An arginine projected from a helix at one side of this site on the CRISPR-associated endonuclease Cas2 from Stenotrophomonas, close to a largely nonpolar patch bordered by a loop and another helix. The binder was a nanobody. All structures and outcomes here were computed rather than measured, and the predicted effects on binding may be mistaken.

Target sequence: MALFLVSYDIIEGNSYDAIIDELKRLGAVRTQRSTYFASVTTDSAPGFLQHLKKFVDPEDRLMVIKLTEKPAHTVGLKGTNAWLEEHFG

Starting nanobody: QVQLVESGGGSVQAGGSLRLSCVASGDIFRLDSMGWFRQAPGKEREGVAALFILLGRTYYADSVKGRFTVSLDNAKNTVYLQMNSLKPEDTALYYCAAKEKKPSDYLDPSDYNYWGQGTQVTVSA

In silico complex, binder last:
């Protein structure tokens, strides 16, 4: 399993439903309005991005970064601290 | 397009083991699922084992639970089926299959879009 931060910016008029439903299916935790932490079997950020692209429209923005150290943060959404403690200890 | 190539079939006595391999073209993380299906002569194709790739979650037919294990080697773009405690009723042509989107049923062959050529497994009494 490898750890990722996922950020999306959905163009006005396009749906959020597919990307949110897939992130939920993957057990990802929302840390900011459009930003999730995920733990998945690939260790390739480009590979994970190619999977997630199926759930957004072509004009939507999507970014994936592999986490190699505990991210620093201010206030995160509910579940942020628990996720970080689970995966970084 | 995804190409799938199976290998590892053969003949074995009951109680024996075999490991099947399925190599996928390209990056398997663009796929949602891969699975193993089998067809005995005169029977319909049935699901054996399947894998939700990004979580490593596995699904098994009741007839193979505890005996067969599906696994992923992402470095080799390969899914394996380890078959232990083989029985004559496991004799069949075994197929690897893949789907880019979530299937309705991971073990339903009608949900899968890409198929390998099949590899024969024969288990003698």
């Amino acid at each position: 399993m490898a750890l990722f931060l996922v950020s999306y910016d959905i163009i006005e008029g396009n749906s959020y439903d597919a990307i949110i439903d897939e992130l939920k299916r993957l057990g990802a935790v929302r840390t900011q309005r459009s930003t999730y932490f995920a733990s998945v079997t690939t260790d390739s950020a480009p590979g994970f991005l190619q999977h997630l692209k199926k759930f957004v429209d072509p004009e939507d923005r999507l970014m994936v970064i592999k986490l190699t150290e505990k991210p620093a943060h201010t206030v995160g959404l509910k579940g942020t601290n628990a996720w970080l403690e689970e995966h970084f200890g | 397009q995804v190409q799938l190539v199976e290998s590892g079939g053969g003949s074995v006595q009951a109680g024996g083991s075999l490991r099947l391999s399925c190599v996928a073209s390209g990056d398997i993380f663009r796929l949602d699922s891969m699975g193993w299906f089998r067809q005995a002569p005169g029977k319909e194709r049935e699901g054996v084992a399947a894998l939700f790739i990004l979580l490593g979650r596995t699904y098994y037919a009741d007839s193979v639970k505890g005996r067969f294990t599906v696994s992923l080697d992402n470095a080799k773009n390969t899914v394996y089926l380890q078959m232990n405690s083989l029985k004559p009723e496991d004799t069949a042509l075994y197929y690897c299959a893949a789907k880019e989107k979530k299937p309705s049923d991971y073990l339903d062959p009608s949900d899968y879009n890409y198929w390998g050529q099949g590899t024969q497994v024969t288990v003698s009494a």

Numbering runs sequentially along each chain, not by an antibody scheme. The target's Arg25 met the binder's Asp32 in CDR1, Phe52 in CDR2, and Lys102 and Tyr106 in CDR3. The binder's Leu54, in CDR2, lay against the target patch of Leu26, Val40, Phe48 and His51, while the target's Thr41 and Lys54 made hydrogen bonds with the binder's backbone. Every substitution below was in the nanobody, and each round was compared with the reference, the best design up to that point.

Round 1 introduced Leu54Tyr/Ser104Lys, and predicted affinity rose. The tyrosine gave up the target's Leu26 and Val40 and packed on Thr42, Phe48 and His51, keeping the backbone-to-backbone hydrogen bond with Thr41. Position 104, in CDR3, had no steady contact before or after. An aromatic ring suiting its aromatic neighbors is a plausible explanation, though the substitutions were not separated. Both entered the reference.

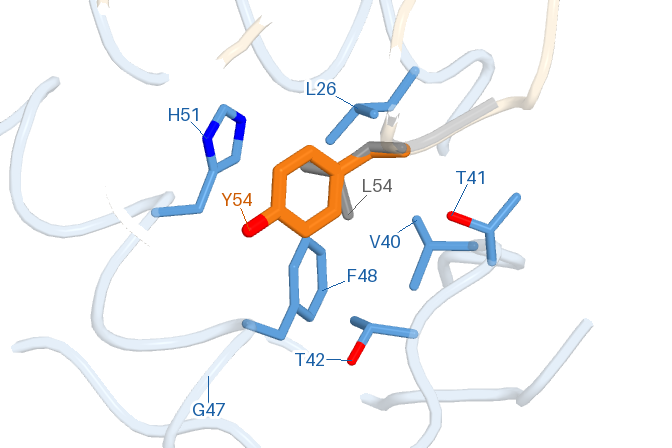
Leu54Tyr with the target's Thr41, Thr42, Phe48 and His51; in close-ups the old side chain is gray, the new one orange and the target's residues blue. Here and below, any dashes link polar atoms that lie close in one sampled model; the text goes by what most predictions agree on, which may be fewer bonds.

Phe29Gln/Arg30Gln/Tyr54Glu, in round 2, was strongly disfavored by the calculation, which found no reliable placement for the nanobody. In the reference, Phe29 of CDR1 had lain on the target's Ser44 and Gly47, and Arg30 had bonded to the target's Lys54 through its backbone. Exchanging two packing rings for polar groups, one charged, probably cost the most.

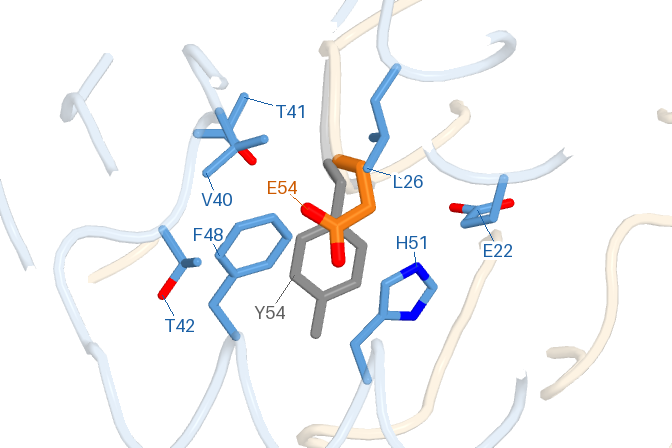
Tyr54Glu laid onto the earlier design's pose, near the target's Thr42, Phe48 and His51.

In round 3, Lys99Ala outperformed the reference in silico and was carried forward. Neither side chain at this CDR3 position held a steady contact with the target, and the binder's Lys102 now sat close to the like charge of Arg25. The contacts did not explain the gain; an effect on loop shape or overall charge is possible.

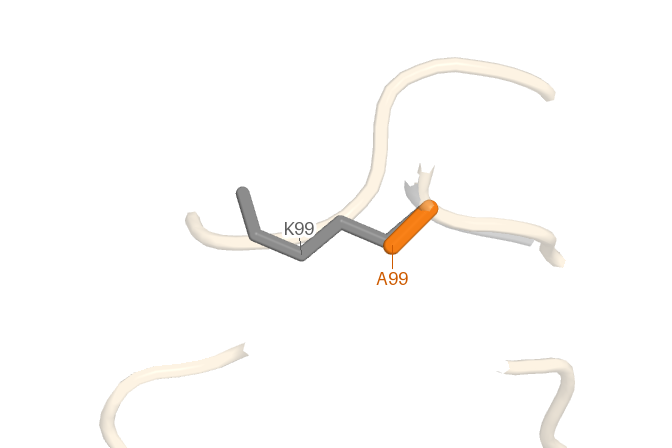
Lys99Ala, with no target residue close enough to be drawn.

Round 4 tried Tyr54Leu/Tyr106Gln, and predicted affinity fell. Leucine regained the target's Leu26 and Val40, while glutamine lost the hydrogen bond that Tyr106 had made to Arg25. Either the missing ring at 54 or the missing bond could have been responsible, and neither substitution was kept.

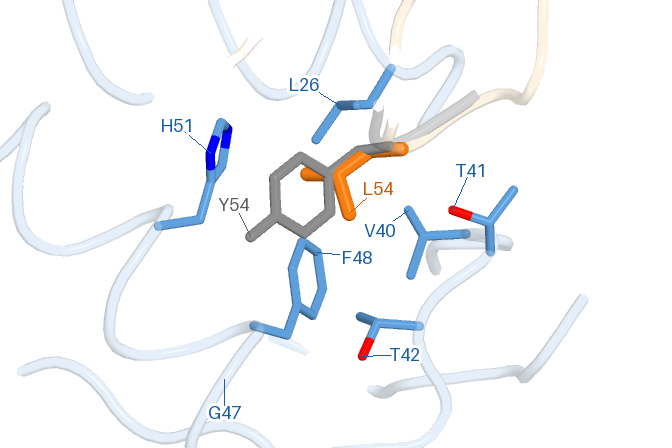
Tyr54Leu among the target's Leu26, Val40, Phe48 and His51.

With Glu100Gly/Lys102Tyr in round 5, the design was much less likely to bind, by the model. Gly100 preserved the backbone hydrogen bond to the target's Lys54, Tyr102 packed on Arg25 without lysine's like charge, and Tyr54 added contact with Val40. None of this accounted for the loss, although glycine may have made CDR3 too flexible.

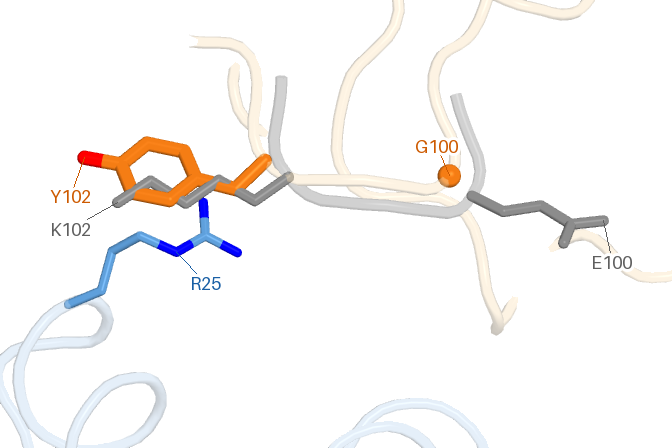
Lys102Tyr/Glu100Gly with the target's Arg25.

Phe52Pro, alone in round 6, sent predicted affinity sharply down and left no dependable pose. The phenylalanine had packed on the target's Arg25 and Leu26, where a ring can cover both the arginine's flat end and a nonpolar neighbor. Proline lacks that reach and may also have distorted the CDR2 backbone.

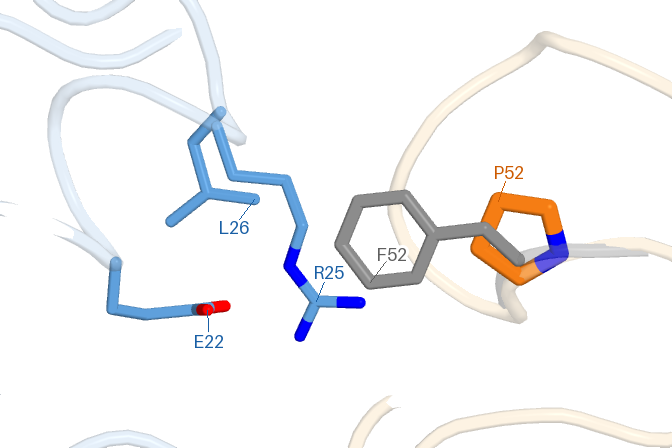
Phe52Pro laid onto the earlier design's pose, beside the target's Glu22, Arg25 and Leu26.

Round 7 made the single substitution Tyr54Thr, which underperformed badly in silico. The model could no longer place the binder with confidence. Threonine is short and partly polar, and presumably could not fill the space against the target's Thr42, Phe48 and His51.

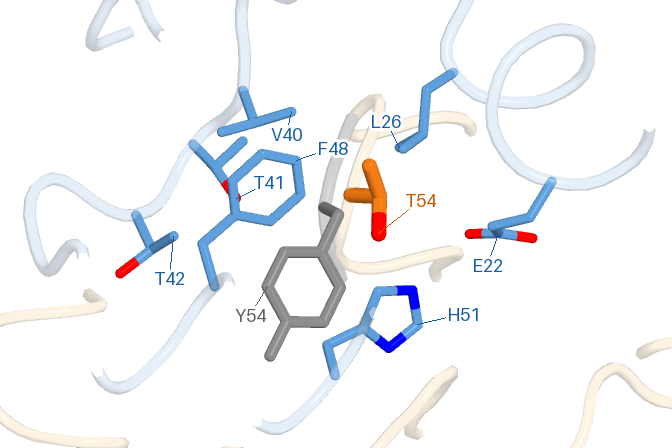
Tyr54Thr laid onto the earlier design's pose, facing the target's Thr42, Phe48 and His51.

Round 8 combined Phe29Tyr/Tyr54Phe/Leu55Ile, and predicted affinity was about the same, so the reference stood. Tyr29 lay on the target's Ser44, Gly47 and Gln50, as Phe29 by then did. Phe54 kept the tyrosine's packing and added a backbone hydrogen bond to Thr41, and Ile55 took over the contact with Leu26. The rings at 29 and 54 appeared to matter more than a hydroxyl on either.

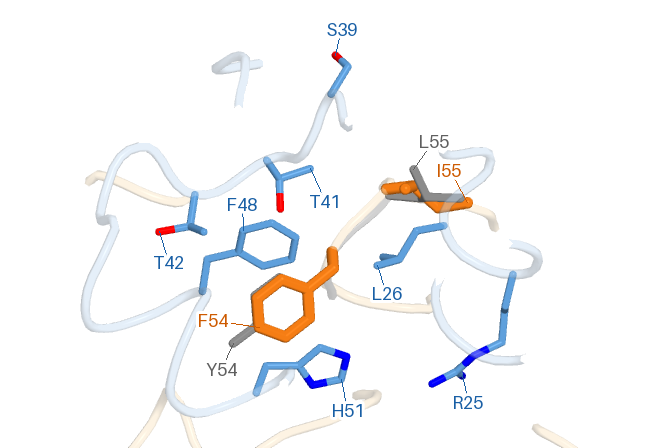
Tyr54Phe/Leu55Ile with the target's Leu26, Thr41, Phe48 and His51.

The calculation heavily disfavored Phe29Ser/Tyr54Gln in round 9 and settled on no clear pose. As in round 2, both rings had become polar side chains. Glutamine is neutral, so an outcome this poor did not require a charge at 54, and lost nonpolar packing was the likelier common cause.

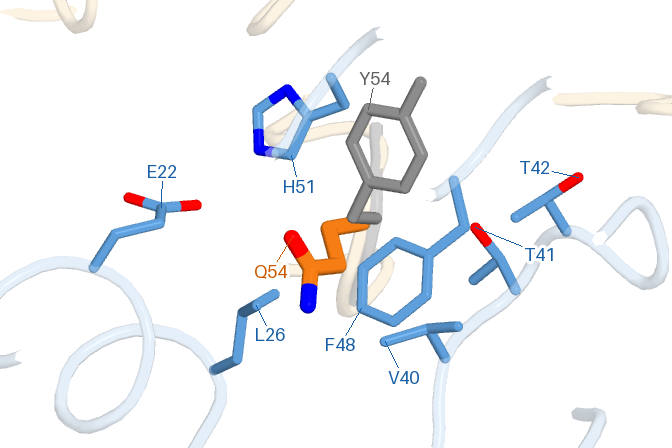
Tyr54Gln laid onto the earlier design's pose, near the target's Thr42, Phe48 and His51.

For Phe52Thr/Arg57Trp/Lys102Trp in round 10, predicted affinity was far lower, with no trustworthy placement. All three original residues had bordered the target's Arg25, though Arg57 of CDR2 only grazed it. Removing the ring at 52 fit the result of round 6, but crowding by the tryptophans could also have contributed.

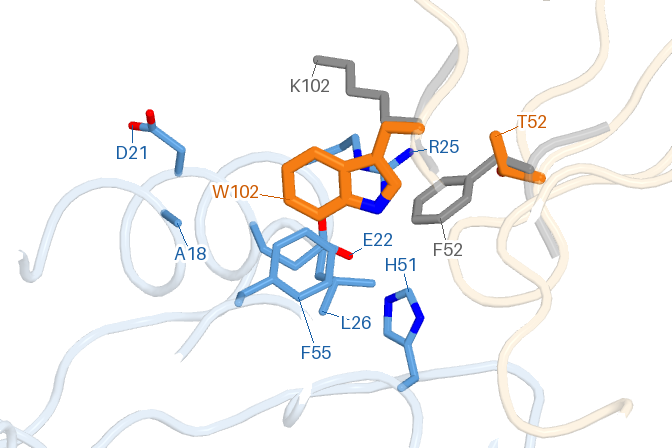
Lys102Trp/Phe52Thr laid onto the earlier design's pose, around the target's Glu22, Arg25 and Leu26.

Round 11 brought Phe29Leu/Tyr54Leu, which the model rated far less likely to bind. Leu29 reached the target's Gly47 but not Ser44 or Gln50, and the binder's framework residue Asn74 lost its hydrogen bond to the backbone of Thr41. Leu54 still packed across its patch. Nonpolar character alone seemed insufficient, perhaps because a flat ring better covers the helix surface that a glycine leaves open.

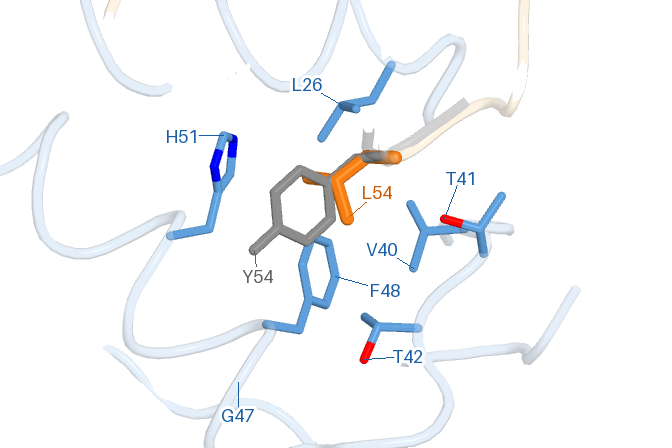
Tyr54Leu against the target's Leu26, Val40, Thr42, Phe48 and His51.

Arg30Ser/Glu100Phe/Lys102Arg followed in round 12 and was favored by the calculation, becoming the reference. Positions 30 and 100 kept their backbone hydrogen bonds to the target's Lys54, and Phe100 now also packed on that lysine, whose long aliphatic stem suits a ring. Arg102 met Arg25 much as Lys102 had. The added packing may have helped, as may removing a positive charge at 30, but neither was tested alone.

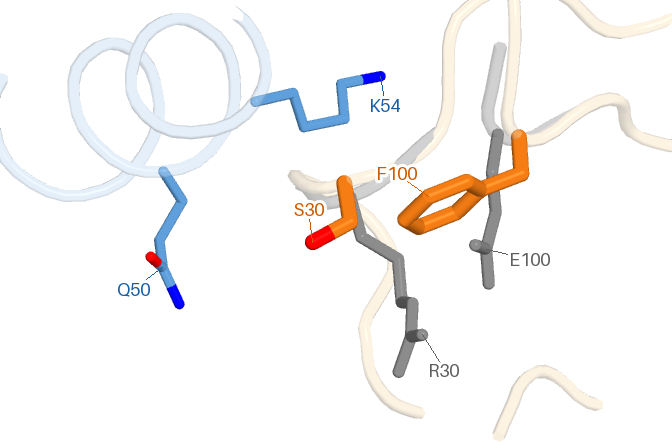
Arg30Ser/Glu100Phe beside the target's Gln50 and Lys54.

In round 13, Ile53Leu/Ser110Gly left predicted affinity essentially unchanged and was not adopted. Position 53, in CDR2, bonded to the target's Thr41 through its backbone, which leucine did equally. Position 110, in CDR3, made no lasting contact in either form.

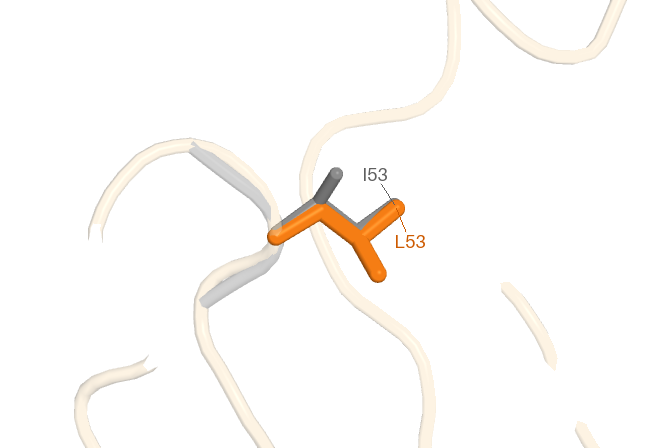
Ile53Leu, with no target residue near enough to be drawn.

Phe29Ser/Tyr54Leu/Phe100Glu underperformed by a wide margin in silico in round 14. Ser29 only brushed the target's Gly47, Gln50 and His51, and Glu100 kept its backbone bond to the target's Lys54 but lost the packing. Leu54 again spread onto Leu26 and Val40. With three rings removed together, the loss could not be assigned to any one.

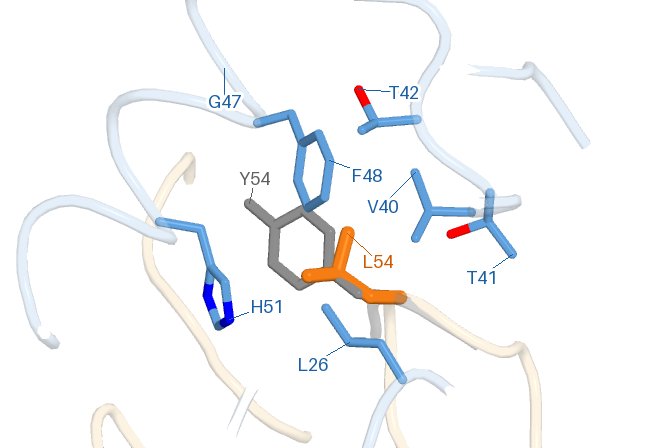
Tyr54Leu near the target's Leu26, Val40, Phe48 and His51.

Round 15 tested Leu31Lys, and predicted affinity was lower. This CDR1 leucine had only lightly touched the target's His51 and Lys54, and lysine made no steady contact. Meanwhile the binder's Phe29 shifted from Ser44 and Gly47 to Thr41 and Thr42, its partners in the starting design. Leu31 may therefore have helped position the loop, and a positive charge may have been unwelcome near the target's lysine.

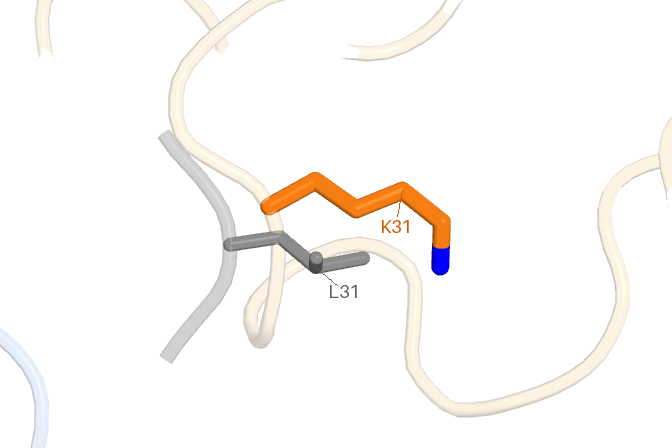
Leu31Lys, with no target residue within drawing range.

Predicted affinity fell steeply with Phe29Val/Gly56Ser in round 16. Valine held on to the target's Gln50 but lost Ser44 and Gly47, and the bond from the binder's Asn74 to Thr41 disappeared, as in round 11. Ser56, in CDR2, skimmed Thr41 just as glycine had. The smaller side chain at 29 was the more evident suspect, though replacing a loop glycine can also strain the backbone.

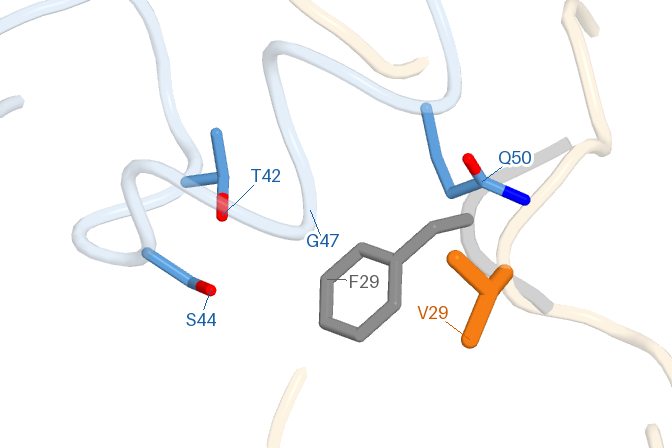
Phe29Val with the target's Thr42, Ser44, Gly47 and Gln50.

Round 17, Ser30Gln/Arg102Glu, performed on a par with the reference in silico and did not replace it. Gln30 retained the backbone bond to the target's Lys54. Glu102 still packed on Arg25 and turned a like-charge pairing into a salt bridge. The lack of a net gain suggested that charge at 102 counted for little, perhaps because water screens it.

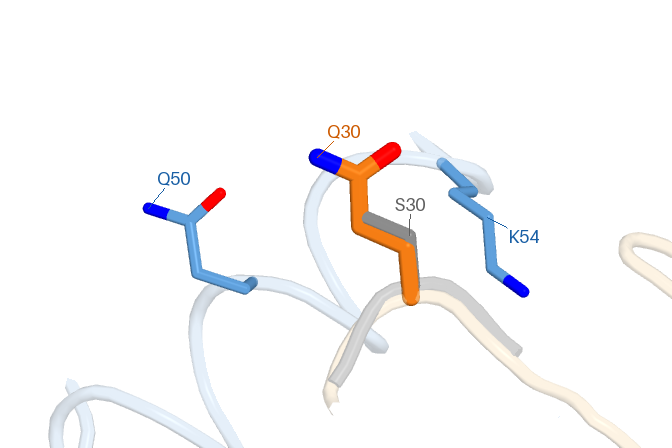
Ser30Gln next to the target's Gln50 and Lys54.

Leu31Ile/Phe52Thr/Tyr54Leu, in round 18, was far less likely to bind, by the model, and yielded no convincing pose. Other designs with Leu54 had kept a pose, whereas every replacement of Phe52 had lost it. That pointed to the missing ring on the target's Arg25 and Leu26, without excluding a part for Ile31.

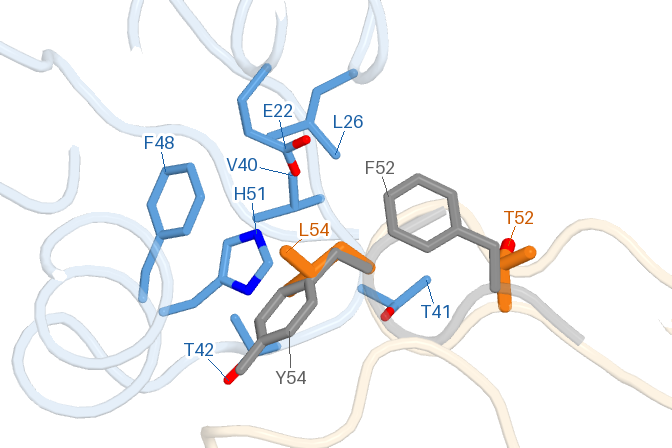
Tyr54Leu/Phe52Thr with the target's Leu26, Val40, Phe48 and His51.

In round 19, Asp32Ser/Phe100Tyr was strongly disfavored by the calculation, and the binder's position became uncertain. Asp32 had formed a salt bridge with the target's Arg25, despite lying near the like charge of Glu22, and serine could not supply that pairing. Tyrosine at 100 was the more conservative substitution, but its hydroxyl could not be ruled out as a cause.

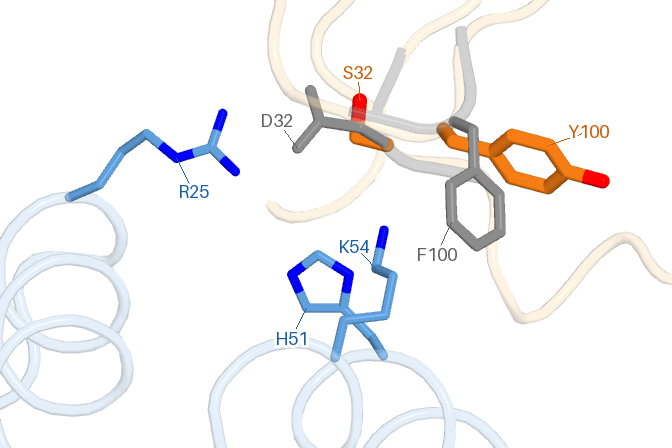
Asp32Ser/Phe100Tyr laid onto the earlier design's pose, with the target's Arg25, His51 and Lys54.

The best design overall was the reference from round 12, carrying Arg30Ser/Leu54Tyr/Lys99Ala/Glu100Phe/Lys102Arg/Ser104Lys. Its predicted affinity was far higher than the starting nanobody's, and its interface was modelled with moderate confidence.

Final nanobody: QVQLVESGGGSVQAGGSLRLSCVASGDIFSLDSMGWFRQAPGKEREGVAALFIYLGRTYYADSVKGRFTVSLDNAKNTVYLQMNSLKPEDTALYYCAAAFKRPKDYLDPSDYNYWGQGTQVTVSA

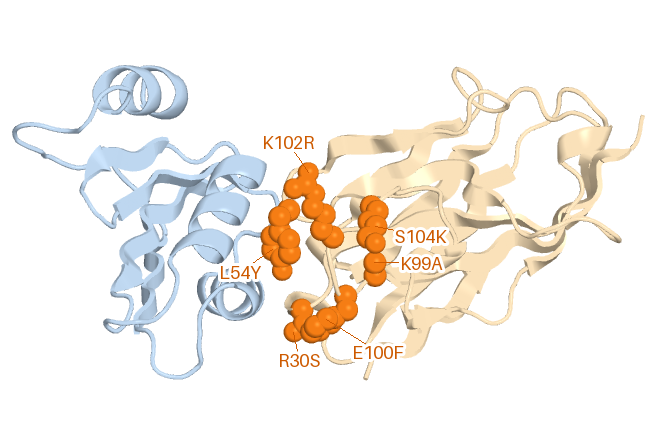
The whole final complex, with the target pale blue, the binder pale orange and the side chains that differ from the start as orange spheres.

Against this target, the predictions favored aromatic side chains at four binder positions: Phe29 over the target's Ser44, Gly47 and Gln50, Phe52 on Arg25 and Leu26, Tyr54 against Thr42, Phe48 and His51, and, more tentatively, Phe100 along the target's Lys54. Phenylalanine and tyrosine appeared interchangeable at 29 and 54. The favored designs also kept an acid at 32 and a tyrosine at 106 for Arg25, nonpolar residues at 31 and 55, alanine in place of lysine at 99, and Asn74 bonded to Thr41. Binder positions 30 and 53 worked through their backbones and tolerated the alternatives tried, and 102 accepted either charge. The predictions argued against small or polar residues at 29, 52 and 54, aliphatic stand-ins for the rings at 29 and 54, and lysine at 31. Of these warnings, only those against Pro52, Thr54 and Lys31 rested on single substitutions; the others were inferred from combinations.